The target is an HPF/RaiA family ribosome-associated protein from Neiella, possibly one domain of it. The site is a sheet of strands, rich in basic side chains, beside a helix. The binder is an antibody Fv. All structures and binding outcomes here are computational predictions rather than measurements.

Target sequence: MLIVLQSAGAPLTPSLEDYIRRRINFSLARFSNEVRKIKVRVSDTAGAGGSYVKRCLIKVSLKNNADVTIEDVQDKAVLAVDRAAHRAKKTLLRRLTQRRRKNRFQGSRFSHSAA

Starting design: VH: EVQLVESGGGLIQPGGSLRLSCAASGLNFDDSIMSWVRQAPGKGLEWVSVIFSNGATSYADSVKGRFTISRDNSKNTLYLQMNSLRAEDTAVYYCARRENSRFSWGQGTLVTVSS VL: DIQMTQSPSSLSASVGDRVTITCQASQDIDDYLNWYQQKPGKAPKLLIYDATNLETGVPSRFSGSGSGTDFTFTISSLQPEDIATYYCQQFVDIPYTFGQGTRLEIK

Predicted complex (target, then binder):
Amino acid sequence: MLIVLQSAGAPLTPSLEDYIRRRINFSLARFSNEVRKIKVRVSDTAGAGGSYVKRCLIKVSLKNNADVTIEDVQDKAVLAVDRAAHRAKKTLLRRLTQRRRKNRFQGSRFSHSAA
Amino acid sequence: EVQLVESGGGLIQPGGSLRLSCAASGLNFDDSIMSWVRQAPGKGLEWVSVIFSNGATSYADSVKGRFTISRDNSKNTLYLQMNSLRAEDTAVYYCARRENSRFSWGQGTLVTVSS
Amino acid sequence: DIQMTQSPSSLSASVGDRVTITCQASQDIDDYLNWYQQKPGKAPKLLIYDATNLETGVPSRFSGSGSGTDFTFTISSLQPEDIATYYCQQFVDIPYTFGQGTRLEIK
Repeated sequence: MLIVLQSAGAPLTPSLEDYIRRRINFSLARFSNEVRKIKVRVSDTAGAGGSYVKRCLIKVSLKNNADVTIEDVQDKAVLAVDRAAHRAKKTLLRRLTQRRRKNRFQGSRFSHSAA
Repeated sequence: EVQLVESGGGLIQPGGSLRLSCAASGLNFDDSIMSWVRQAPGKGLEWVSVIFSNGATSYADSVKGRFTISRDNSKNTLYLQMNSLRAEDTAVYYCARRENSRFSWGQGTLVTVSS
Repeated sequence: DIQMTQSPSSLSASVGDRVTITCQASQDIDDYLNWYQQKPGKAPKLLIYDATNLETGVPSRFSGSGSGTDFTFTISSLQPEDIATYYCQQFVDIPYTFGQGTRLEIK
């Protein structure tokens, strides 16, 4: 499953890159047959009172469906990644469940009659 | 159907205060990323502020310290408290909701700051 | 902040003409770009999302292309009802920023 990592602001540390790849695989590898590419962008953004928060933007490009774009912000990068990945998983489950139901029904209507 | 309805605009003198409201329906407000966007008469669109589902906020430099975005998830309502208003704050203020890559917009409420 | 520069600022064209509007980002925004149509007194209406995807209910004469920093919005055959101001908007980073707009008129 192709995962592309990007940052804006501070560069991603090797440990954060490893974490992101593991978390994305844990959350989304079950969809690998449907996924063309996953882009993950981590950035700093200004919060209230001049402090910064961490933003995680995930776009999942699908082979036969519209892309899914999710973002989340948290005070820590790993938490932003966790929450965005979780929301991406929920969205993919909803999007792709209807497709699997259609495929199951296609093969069963004519299959069991002895001629 | 998503509906966003702004209210609370009006005529105010410089230095005054107004509170805008945006009532939302037909959506999961608790998970929504909400923004205020303004447009001065005859001018372009300007992002003002965003509030995330967890309550984190960010502001345009032109309004920092004067405007406060907030949300009440129990009422499906977004707010913008505008203090120390200036003539350059005169604009139509739109409520906008982000879902995926899409933004849904209200019809706007006019704020006029004039002596 | 990411600056969005539209060209041209205004444009006159005849019914049936192909119309092209460009948008340039000050840094790489990938495909995180939307195009809007706004008529006087109305809220912006989403036409194209993620640079290339036509929103539901939008006529097929509208299209978008590009990625990275250079984006193009096209009306293949201009219609009278397309008189409006058109905006691009990036949403890759906060603050979300808009182009200054392109006002489109019929000759």

Numbering is sequential along each chain, not by an antibody scheme. Binder residues are marked heavy or light, and unmarked residues belong to the target. The starting design is the initial lead.

## Design 1

The edits are heavy N54→D/T57→I and light Y32→W/D93→S. Heavy N54 hydrogen-bonds to the V73 backbone, and heavy T57 grazes A46–A48. Light Y32 rests on L57 and K59, while light D93 forms salt bridges with R41 and R55. The design is predicted to bind far worse. No reliable pose emerges, so removing the light-chain acid is only one possible cause.

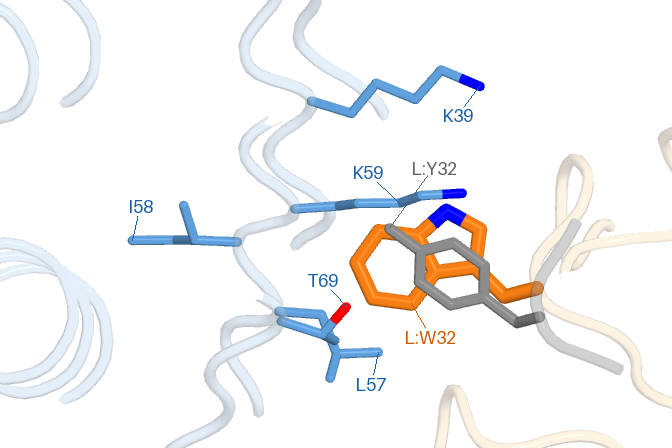
Light Y32→W near target K39, L57 and K59, with the old side chain gray, the new one orange and target residues blue. Throughout, dashed lines are the polar contacts of just the one model drawn; the text counts only contacts that most of the models share.

## Design 2

Heavy A56→I enlarges a CDR-H2 residue that only brushes V73. Predicted affinity is essentially unchanged. Isoleucine does pack against V73, but this hydrophobic contact apparently adds little by itself, and the edit is not kept.

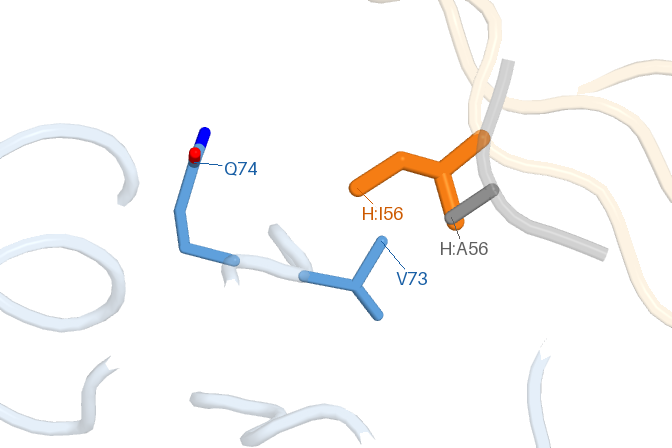
Heavy A56→I beside target V73 and Q74.

## Design 3

Heavy S101→H replaces a CDR-H3 serine hydrogen-bonded to T69. The design ranks level with the current lead, which stays. Histidine hardly reaches T69, but heavy N100 gains a bond to the D67 backbone and packing on V68, perhaps offsetting the loss.

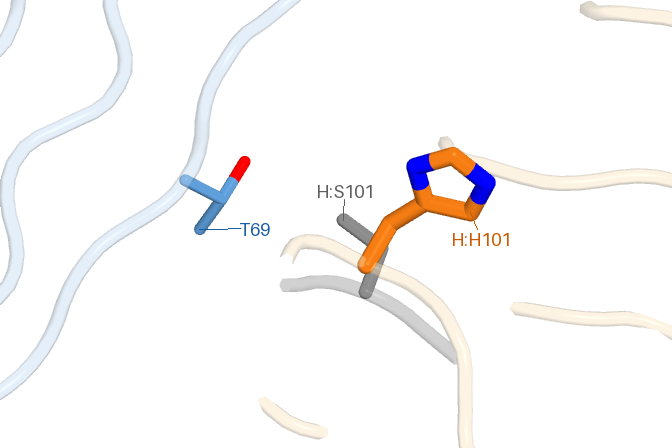
Heavy S101→H beside target T69.

## Design 4

Heavy A56→G accompanies light D31→Y/Y32→F/D93→S. Heavy A56 skims V73, and light Y32 lies against L57 and K59. Light D31 pairs with K39 and K59, and light D93 with R41 and R55. Predicted affinity falls steeply, and the model cannot place the antibody with confidence. Stripping acids from a basic surface is a plausible cause, though no edit is isolated.

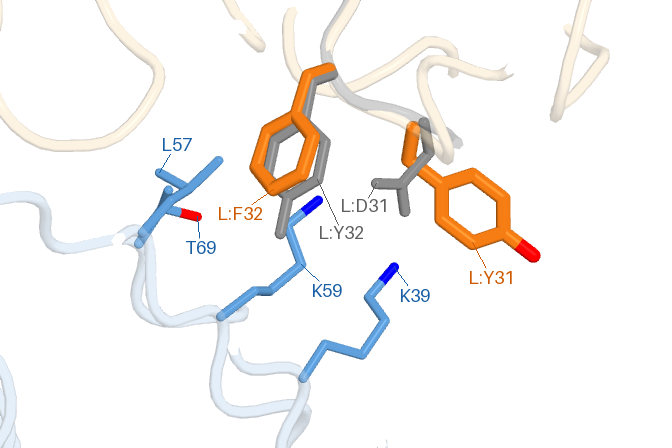
Light Y32→F/D31→Y laid onto the current lead's pose, near target K39, L57 and K59.

## Design 5

The edits are heavy F52→W/S58→D and light Y32→F. Heavy F52 covers E71 and V73, heavy S58 bonds to the A46 backbone, and light Y32 contacts L57 and K59. The combination is computed to be unfavorable. Both new aromatics keep their packing, tryptophan adds a hydrogen bond to E71, and aspartate adds one to T45, so the contacts do not explain the loss.

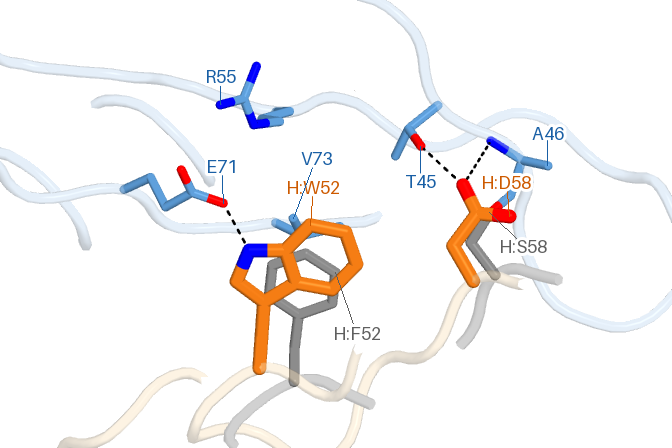
Heavy F52→W/S58→D near target T45, A46, E71 and V73.

## Design 6

Heavy N100→L is combined with light F91→D/I94→T/Y96→N. Heavy N100 bonds to the T69 backbone. In CDR-L3, light F91 bonds through its backbone to R55, light I94 leans on R55, and light Y96 bonds to E71. The result is a large predicted loss, with no dependable pose. Exchanging so much of CDR-L3 for smaller polar residues may remove the surface that fits the sheet.

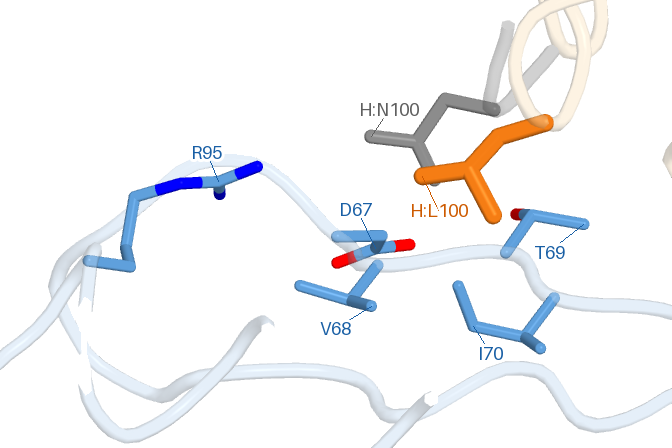
Heavy N100→L laid onto the current lead's pose, near target D67, V68, T69 and R95.

## Design 7

The edits are heavy N28→D/S58→V/R102→K. Of the original residues, only heavy S58 has a steady target contact, its bond to the A46 backbone. This design is predicted to bind better and becomes the current lead. Valine just skims T45 and A46, and the other edited positions remain out of contact, but heavy D31 gains a salt bridge with R87. That link to the helix may explain the gain, although no single edit can be credited.

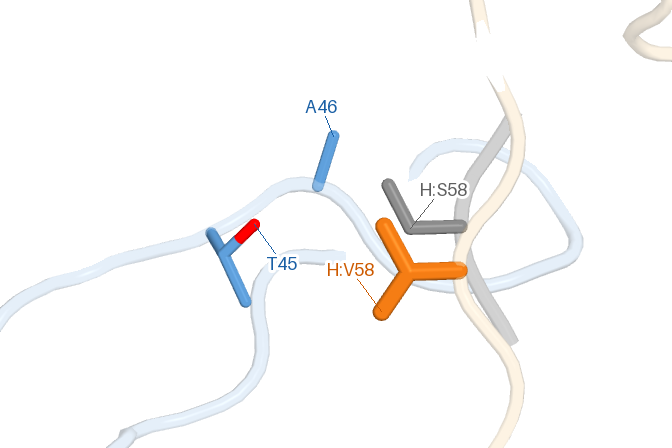
Heavy S58→V beside target T45 and A46.

## Design 8

Heavy D31→Y changes the CDR-H1 residue that holds R87 by a salt bridge and a backbone hydrogen bond. Predicted affinity falls. Tyrosine preserves the backbone bond but not the salt bridge, suggesting that negative charge matters opposite this basic helix.

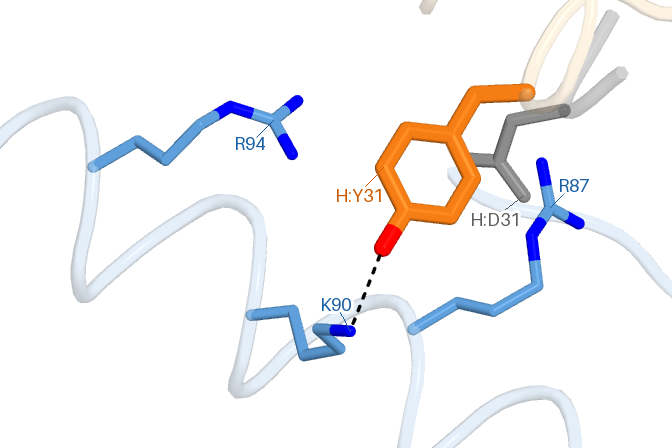
Heavy D31→Y facing target R87, K90 and R94.

## Design 9

Heavy D31→P/V58→P is paired with light D93→M. Heavy D31 engages R87, heavy V58 grazes T45 and A46, and light D93 pairs with R41 and R55. The design ranks far lower in the predictions. Heavy P31 retains only the backbone bond, heavy P58 remains marginal, and light M93 packs on A8 instead of the arginines. Losing salt bridges on both chains is the likely cost.

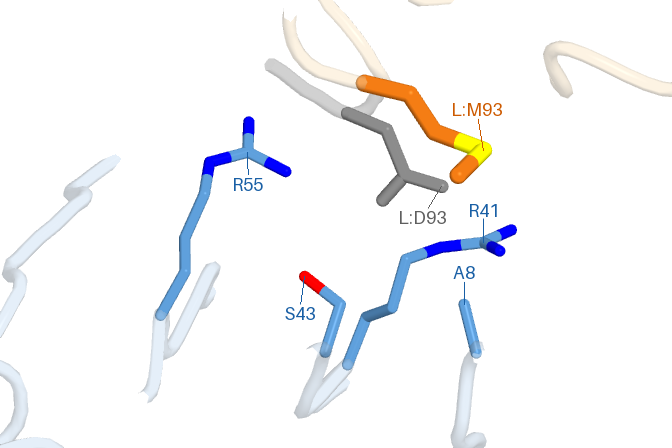
Light D93→M near target A8, R41 and R55.

## Design 10

Heavy R98→L replaces a CDR-H3 arginine that packs and pairs with E71 but sits close to the like-charged R55. The edit brings a predicted gain and is carried forward. Leucine has little contact with E71. Heavy E99 now pairs with R94, and heavy N100 reaches D67 and V68, while heavy S101 loses its bond to T69 and light D93 its bridge to R55. Relief of repulsion and the shifted CDR-H3 contacts probably outweigh these losses.

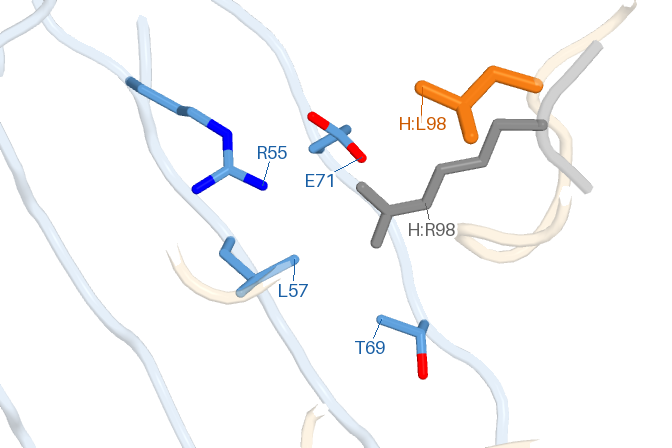
Heavy R98→L near target R55, L57, T69 and E71.

## Design 11

Light T56→R alters a CDR-L2 position with no lasting target contact. Predicted binding is about the same, and the current lead stands. Arginine also finds no partner, which probably explains the indifference, although heavy N100 loses its packing on V68.

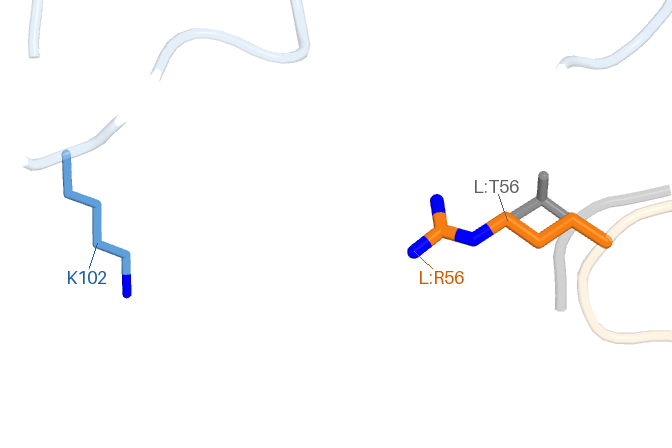
Light T56→R, shown with target K102.

## Design 12

The edits are heavy N100→S and light Y32→F/D93→E. Heavy N100 bonds to the D67 and T69 backbones and packs on V68. Light Y32 lies against K39, L57 and K59, and light D93 pairs with R41. The design is predicted to bind worse. Glutamate keeps the salt bridge, but phenylalanine leaves K39 and light V92 loses its backbone bond to R41. Serine makes only glancing contacts, so weaker CDR-H3 anchoring may contribute.

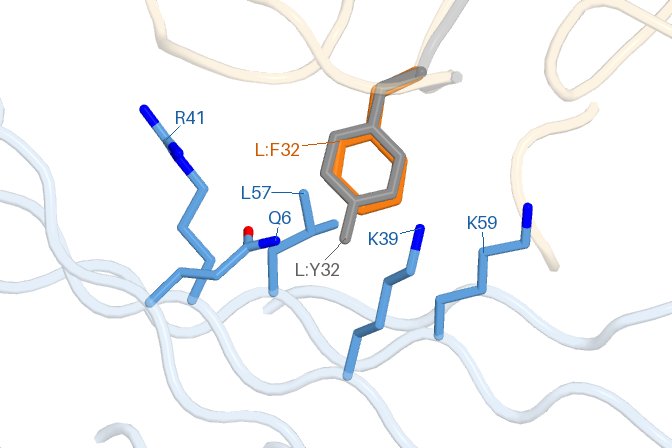
Light Y32→F near target K39, L57 and K59.

## Design 13

Heavy F52→Y joins light Y32→Q/D93→Q. Heavy F52 spans E71–V73, light Y32 covers K39, L57 and K59, and light D93 pairs with R41. The set is computed to be unfavorable. Tyrosine adds a hydrogen bond to E71, but heavy S101 loses its own, and both glutamines make only faint contact. The loss of aromatic packing and charge on the light chain is a reasonable explanation.

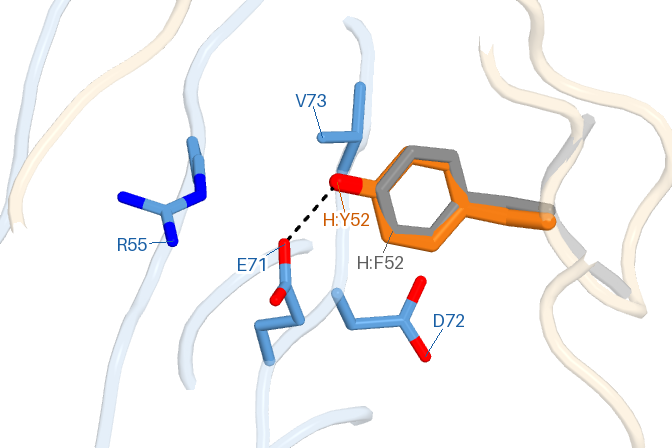
Heavy F52→Y beside target E71, D72 and V73.

## Design 14

The edits are heavy S53→F/T57→Q/S101→R and light I94→T. Heavy S53 brushes R83 and R87, and heavy T57 brushes G47 and A48. Heavy S101 packs on T69 and bonds to E71, while light I94 rests on R55. Predicted affinity falls sharply, and no trustworthy pose is found. Crowding or added positive charge could be responsible, but the causes cannot be separated.

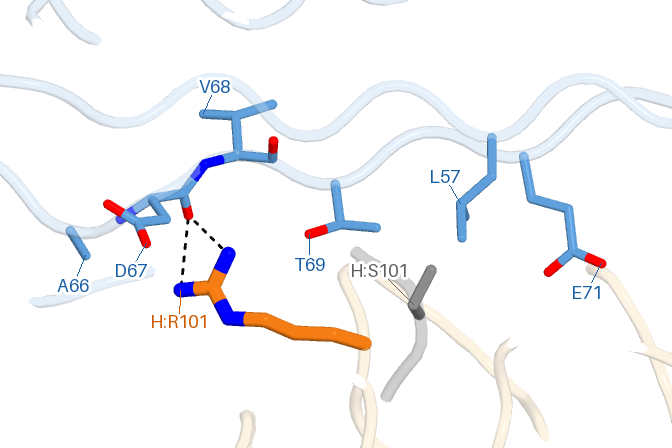
Heavy S101→R near target L57, T69 and E71.

## Design 15

Heavy A56→I/N100→D is combined with light D31→E/Y32→F. Heavy A56 grazes V73, and heavy N100 contacts D67–T69. Light D31 pairs with K39 and K59, and light Y32 covers those lysines and L57. Predicted affinity rises, and the edits are kept.

Heavy I56 packs on V53, V73 and Q74, and heavy D100 trades the backbone bonds for a salt bridge with R95. Light E31 keeps the lysine pairings and adds packing on K59, while light F32 covers L57, K59 and T69. Heavy S53 and heavy N54 also engage R83. A firmer hold on the helix may drive the gain, but credit stays with the set: heavy A56→I was neutral alone, and light Y32→F also appears in lower-ranked designs.

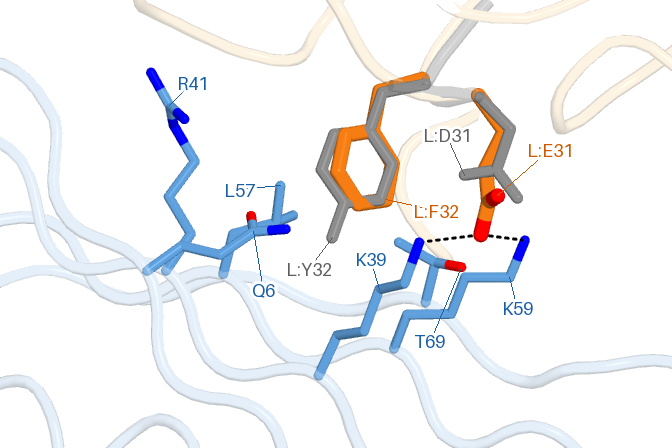
Light Y32→F/D31→E near target K39, L57, K59 and T69.

## The resulting design

Design 15 is the best overall, with a confidently modelled interface, and is predicted to bind far better than the start. It carries heavy N28→D/A56→I/S58→V/R98→L/N100→D/R102→K and light D31→E/Y32→F.

Final design: VH: EVQLVESGGGLIQPGGSLRLSCAASGLDFDDSIMSWVRQAPGKGLEWVSVIFSNGITVYADSVKGRFTISRDNSKNTLYLQMNSLRAEDTAVYYCARLEDSKFSWGQGTLVTVSS VL: DIQMTQSPSSLSASVGDRVTITCQASQDIDEFLNWYQQKPGKAPKLLIYDATNLETGVPSRFSGSGSGTDFTFTISSLQPEDIATYYCQQFVDIPYTFGQGTRLEIK

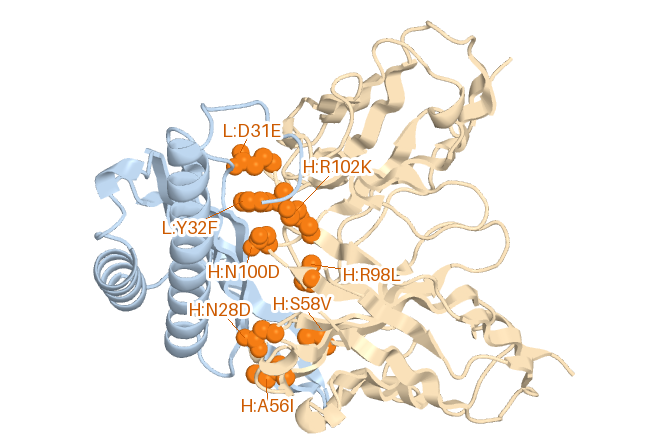
The final complex, with the target pale blue, the binder pale orange and side chains that differ from the start as orange spheres.

## What the predictions favor

The predictions favor acids facing both basic patches. On the helix, heavy D31 meets R87 and K90, heavy E99 meets R94, and heavy D100 meets R95. On the sheet, light D30, light E31 and light D50 engage K39 and K59, and light D93 engages R41.

Between these patches, the favored design places aromatics at heavy 52 over V73 and at light 32 and light 91 over L57. Light I94 packs on R55, while heavy S101 and light Y96 hydrogen-bond to E71. Heavy 98 is better as leucine than as arginine, even at the cost of a salt bridge.

The predictions argue against positive charge near R55 and against removing the acid at heavy 31. With less certainty, because these edits came in groups, they also disfavor neutral residues at light 93 and shrinking the bulky CDR-L3 side chains.